Designing a minibinder for a bacterial CheW-like protein

How can a small helical protein cover greasy surface without stranding the polar groups beside it? That is the problem posed by this site on a bacterial CheW-like domain-containing protein, where strands, loops and a helical stretch mix hydrophobic and charged side chains. Every structure and binding outcome here is computed, and none comes from an experiment.

Target: MKGDKIIIALDAGKFAIQTTAVAGVVEVEKLPFLPGRAGFVTGIISFRNEPVAVVDLAMALGDFSPAERSTHKVIVLRDKGRTLGMDIGEAALSFLWDEEIGGKTTDEKGLFTSGRIYAKDSTIEIIDWPALFNETSRMLTTEENVKKSPNS

Starting binder, 94 residues: NLDFLSNDEFFRGKSLEDKMSLFLQAILNLLEFLLKQATYEEGKRIFKNIYKLMKGIFRDYGISEEAGKRIMKDFGKAFAKRFGFPDDLPDFVD

Each round makes substitutions in the parent, the best design so far, and compares the variant with it.

1. In helix 3, binder N49 touches target T141 and T142, hydrogen-bonding to the T141 backbone, while I57 packs on target P35 and R37. What does N49I+I57D do to binding? Prediction: It weakens binding greatly, and no reliable pose emerges. Isoleucine cannot make the side-chain hydrogen bond, and aspartate puts charge beside a proline ring; either could be responsible.

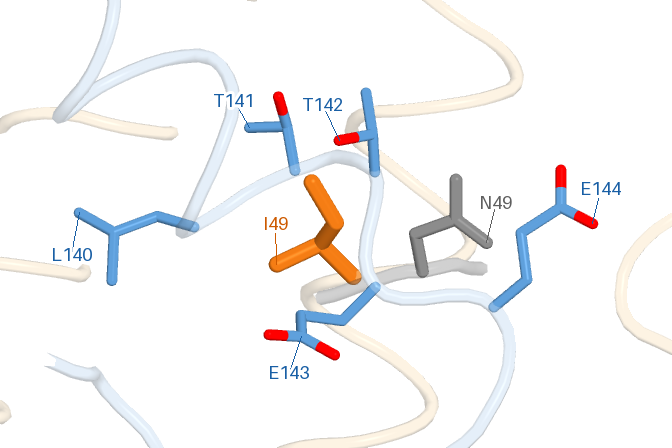
N49I near target T141 and T142, with the variant laid onto the parent's pose, the old side chain gray, the new one orange and target residues blue. Only one of the repeated predictions is pictured each time, with dashes for its possible hydrogen bonds; the text follows the consensus of the predictions, so the two can differ.

2. Binder L2, in the opening loop, rests on target F95. Does L2F make a better or a worse binder? Prediction: Neither; it stays comparable. The ring reaches target V25 and L93 as well as F95, but extra contact on a probably mobile tail seems worth little.

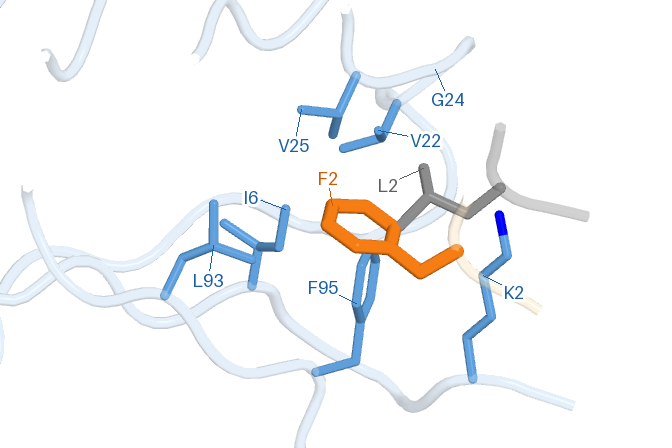
L2F with target V25, L93 and F95.

3. Binder I57 lies against target P35 and R37. How does I57T alter recognition of the target? Prediction: Recognition worsens. Threonine keeps P35 but loses R37, and the backbone hydrogen bond from binder G56 to R37 goes too, although binder F10 gains target N49. A smaller, more polar side chain probably supports this loop less well.

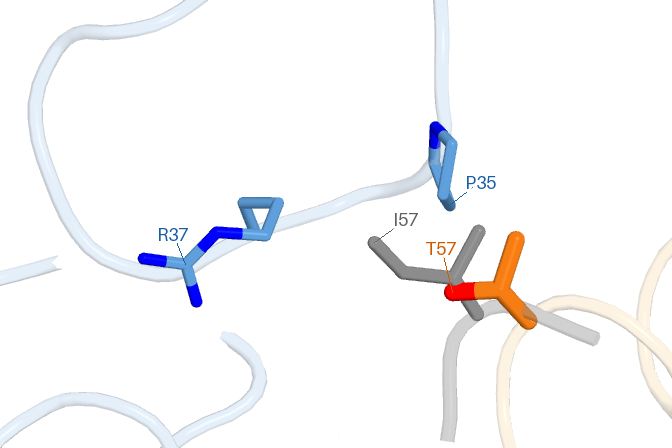
I57T with target P35 and R37.

4. Binder L53, in helix 3, packs on target R37 and L140. Claim: the L53K variant and the parent bind about equally. True or false? Prediction: True, so the parent stays. Lysine loses R37 but still touches L140 and hydrogen-bonds to the target M139 backbone. Its long hydrocarbon stem may stand in for leucine.

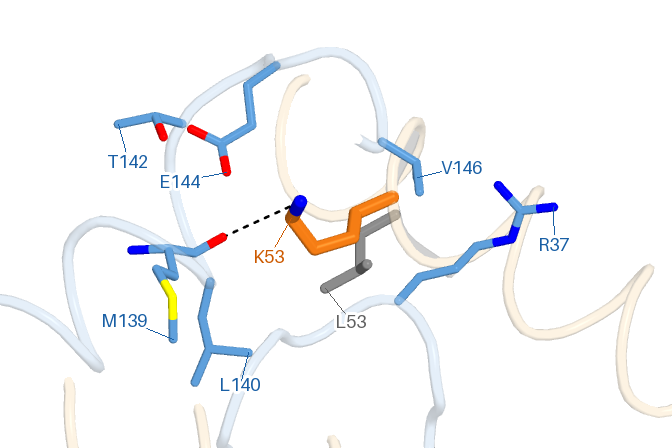
L53K with target R37, M139 and L140.

5. Binder F10, in helix 1, sits on target S46, and the G56 backbone hydrogen-bonds to target R37. What does F10T+G56W do to binding? Prediction: It weakens binding sharply, leaving no trustworthy pose. Removing one ring may cost packing, and adding another may crowd R37, but the effects cannot be separated.

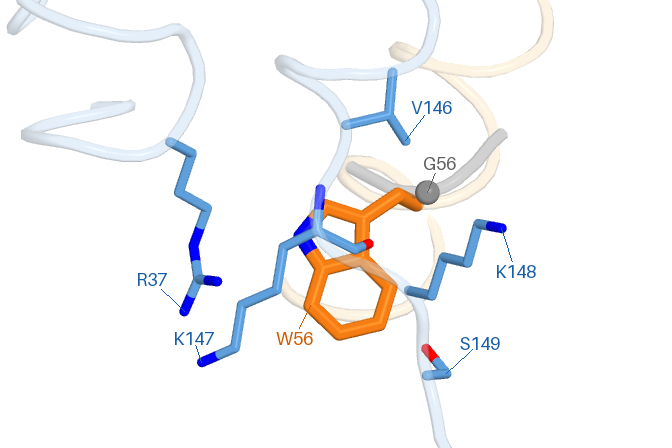
G56W with target R37 and residues V146 to S149.

6. In helix 2, binder Q25 touches target P51 and L30 touches target F133. Is the Q25R+L30R variant a better or a worse binder? Prediction: A much worse binder, with no dependable placement. Burying arginine at hydrophobic position 30 is a plausible cause, though Q25R may contribute.

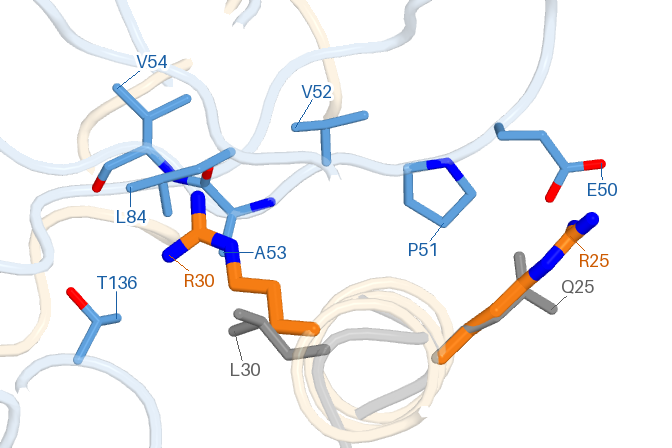
Q25R+L30R laid onto the parent's pose, near target P51, A53, L84 and T136.

7. Also in helix 2, binder A26 meets target P51, V52 and A53, and binder F33 meets target G81, R82 and F133. How does A26M+F33Q alter recognition? Prediction: Recognition worsens. Methionine adds target I44, while glutamine keeps only R82. Contacts shift elsewhere, with binder L22 leaving target P51, so extra bulk may displace the helix; losing the ring could matter as much.

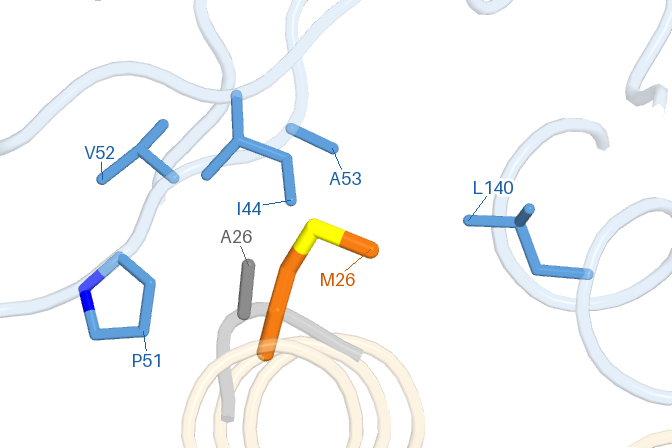
A26M with target I44, P51, V52 and A53.

8. Binder L30 packs on target F133, while K52 in helix 3 only grazes target E143 and V146. Claim: L30Y+K52N leaves binding about the same. True or false? Prediction: False; the variant binds far worse. Tyrosine touches target A53, L84, F133, T136, S137 and L140, and N52 makes no lasting contact. Binder L31 loses target T141, hinting that the ring wedges the surfaces apart, although K52N is not excluded.

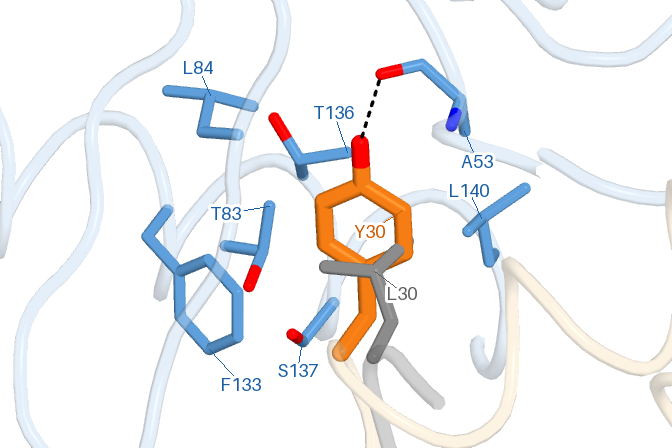
L30Y with target A53, L84, F133, T136, S137 and L140.

9. Binder F23, in helix 2, covers target I44, and Q25 touches target P51. What does F23Q+Q25T do to binding? Prediction: It weakens binding severely, and the pose becomes uncertain. Glutamine is probably a poor cover for isoleucine, and threonine, branched near the backbone, may also unsettle the helix.

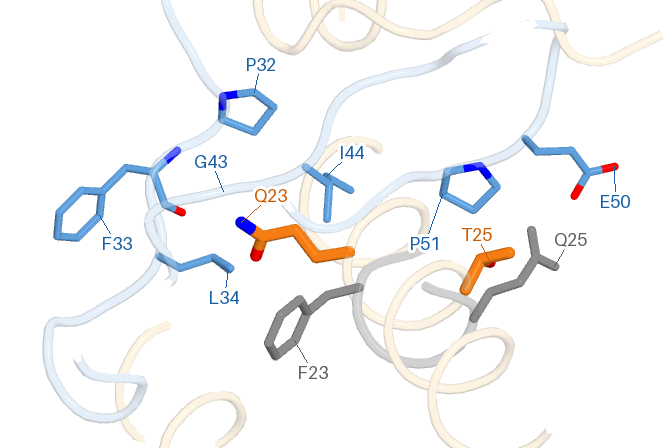
F23Q+Q25T laid onto the parent's pose, near target F33, I44 and P51.

10. Binder L22, in helix 2, contacts target P51, and L53 contacts target R37 and L140. Does L22F+L53F give a better or a worse binder? Prediction: A worse binder. Both rings keep the old partners, with F22 adding target I44 and S46 and F53 adding target A38. The contacts do not explain the decline.

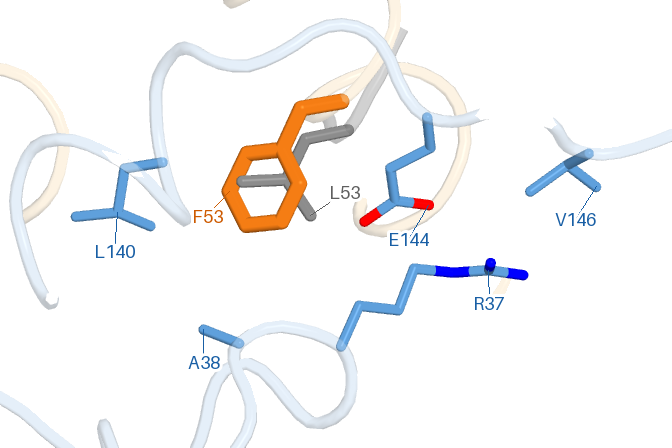
L53F with target R37, A38 and L140.

11. Binder F4, in the opening loop, leans on target V25, and L22 on target P51. How does F4S+L22I alter recognition? Prediction: Recognition improves, and this variant becomes the parent. Serine has no steady partner, whereas isoleucine spans target I44 and P51. A snugger fit at position 22 or a freer tail could each explain the gain.

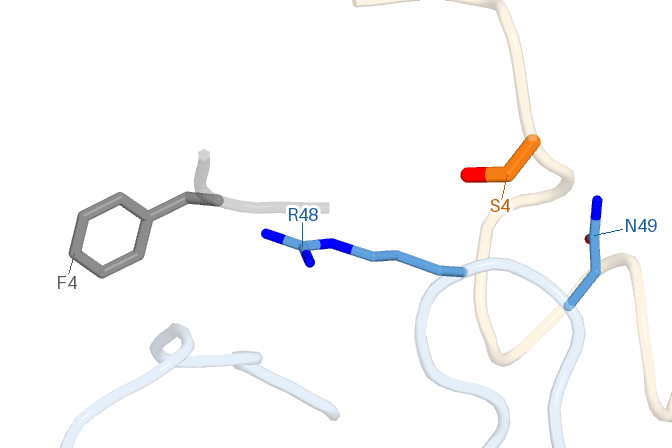
F4S near target R48 and N49, with the old binder laid onto the new pose.

12. Binder M20, in helix 2, packs on target F33. Claim: the M20A variant and the parent bind about equally. True or false? Prediction: False; the variant binds better, and M20A is carried forward. Alanine hardly reaches target F33, while binder F10 gains target N49. Trimming a flexible side chain to one that favors helices may let the binder settle.

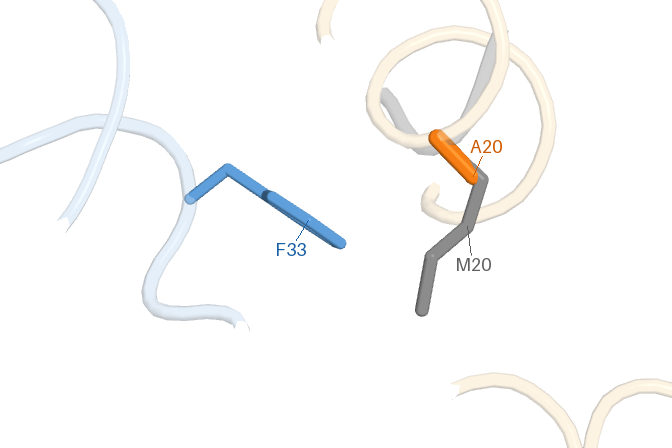
M20A with target F33.

13. Binder A26 faces target P51, V52 and A53, and I46 in helix 3 touches target T141. What does A26L+I46V do to binding? Prediction: It weakens binding greatly. Leucine adds target I44, but valine loses T141. Hydrogen bonds from binder N29 and N49 to the target backbone at P51 and T141 disappear, suggesting that the helices are reseated.

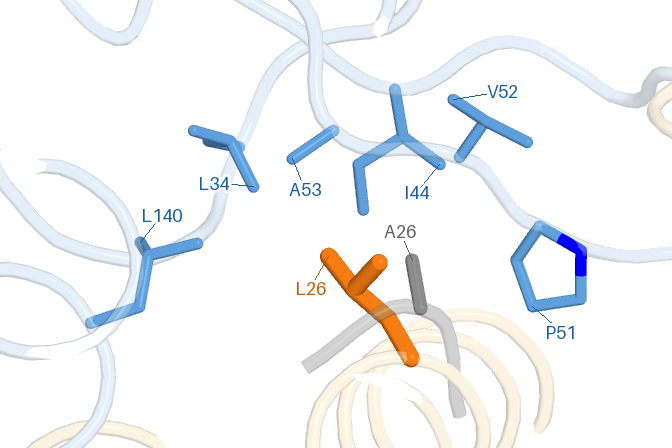
A26L with target I44, P51, V52 and A53.

14. Binder L30 now packs on target F133 and S137, and the G56 backbone bonds to target R37. Does L30P+G56K make a better or a worse binder? Prediction: A worse binder. Proline keeps F133 and makes a backbone hydrogen bond with S137, while lysine packs on R37 without glycine's bond. Proline may distort helix 2, and lysine brings like charges together.

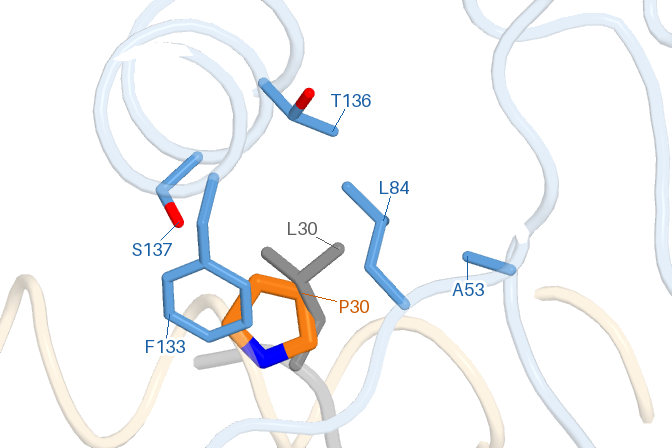
L30P with target L84, F133, T136 and S137.

15. Binder F11, in helix 1, spreads over target P32, I44, I45 and S46, and G56 bonds to target R37. How does F11H+G56Q alter recognition? Prediction: Recognition worsens markedly. Histidine retains only P32, and glutamine trades the hydrogen bond for packing on R37. Uncovering the hydrophobic strand is a likely cost, though neither substitution is isolated.

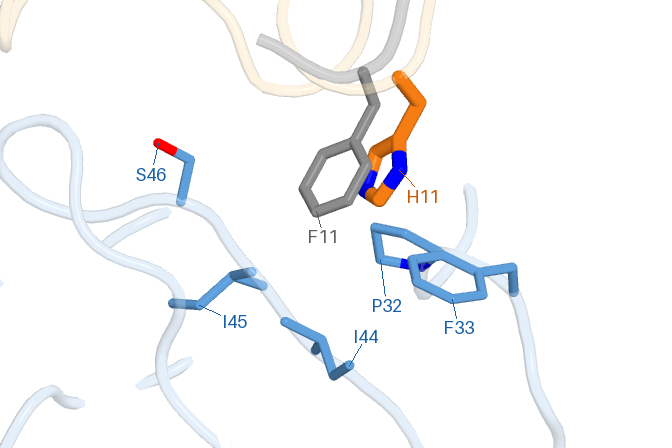
F11H with target P32, I44, I45 and S46.

16. Binder A26 sits against target P51, V52 and A53, and G56 bonds to target R37. Claim: A26L+G56Y leaves binding about the same. True or false? Prediction: False; the variant binds far worse. Tyrosine finds no stable partner. As in round 13, leucine reaches target I44 while binder I22 loses it and N29 loses its bond to target P51. The repetition suggests crowding at position 26, without clearing G56Y.

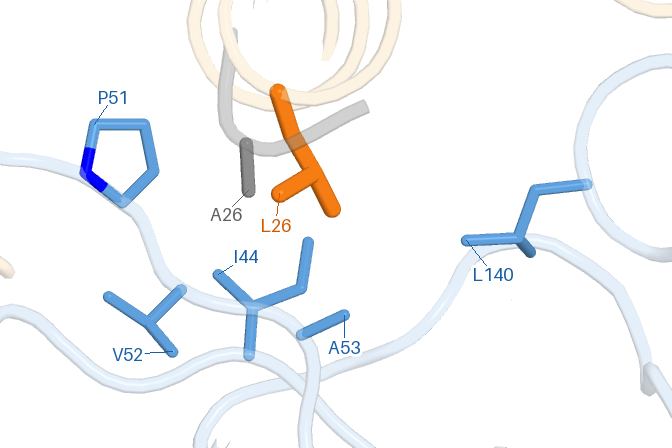
A26L with target I44, P51, A53 and L140.

17. In helix 2, binder K19 hydrogen-bonds to the target P32 backbone and touches target F33, while binder L34 just brushes target S137. What does K19L+L34E do to binding? Prediction: It strengthens binding, making this variant the parent. Leucine packs on target P32 and F33, glutamate forms a salt bridge with target R82, and binder N29 gains a backbone hydrogen bond with target T83. Each new side chain suits its neighbors, so either or both may help.

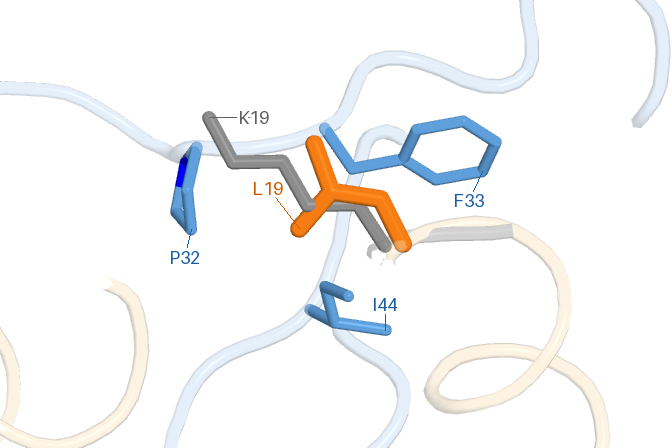
K19L with target P32, F33 and I44.

18. Binder Y61, in helix 3, packs on target F33, L34 and P35 and hydrogen-bonds to the L34 backbone. Does Y61Q give a better or a worse binder? Prediction: Neither; it stays comparable, and the parent is kept. Glutamine preserves the hydrogen bond and the contact with target F33, which apparently suffice without the ring.

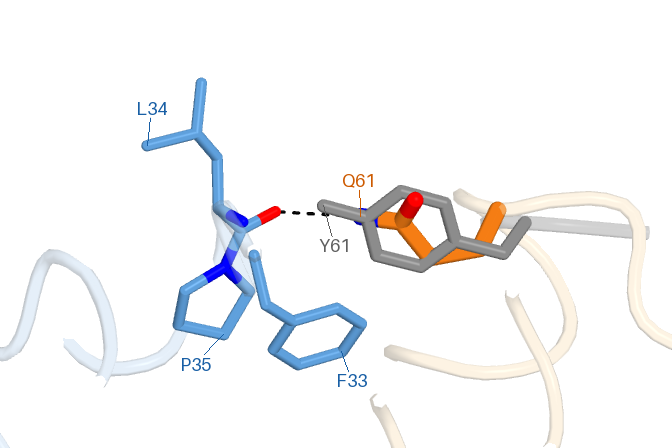
Y61Q with target F33, L34 and P35.

The best design overall comes from round 17 and carries F4S+K19L+M20A+L22I+L34E. It is predicted to bind far better than the starting binder, with a confidently modelled interface.

Final binder: NLDSLSNDEFFRGKSLEDLASIFLQAILNLLEFELKQATYEEGKRIFKNIYKLMKGIFRDYGISEEAGKRIMKDFGKAFAKRFGFPDDLPDFVD

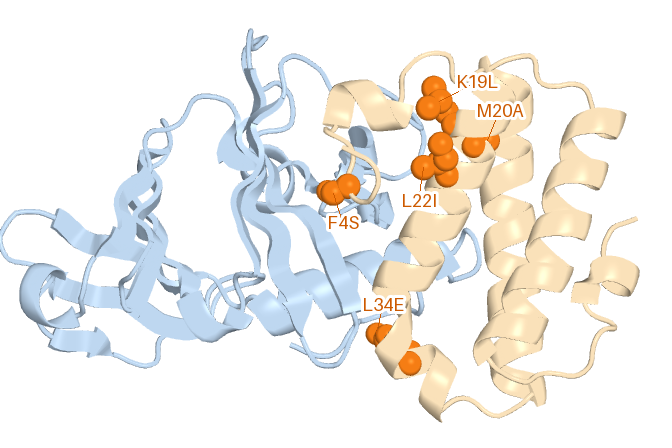
The final complex, with the target pale blue, the binder pale orange and side chains that differ from the start as orange spheres.

What does this target want? The predictions favor a hydrophobic face of the right depth. Binder F11, L19, I22 and F23 cover the patch around target P32, F33 and I44. Small A26 fits against target P51 to A53, and medium-sized L30 meets target L84 and F133. On helix 3, I46 rests on target T141 and I57 on target P35 and R37.

Around that face, the predictions favor matched polar groups: binder N29 and N49 bond to the target backbone, while E34 and D60 pair with target R82 and R37. Alanine is preferred to methionine at binder position 20. Positions 2, 53 and 61 each tolerate the lone substitution tried.

The models discourage bulk at binder positions 26 and 56, arginine, tyrosine or proline at 30, and polar replacements for F10, F11, F23, F33 or I57. Apart from I57T, these warnings rest on paired substitutions and remain inferences. Throughout, added contacts alone are a poor guide to predicted binding.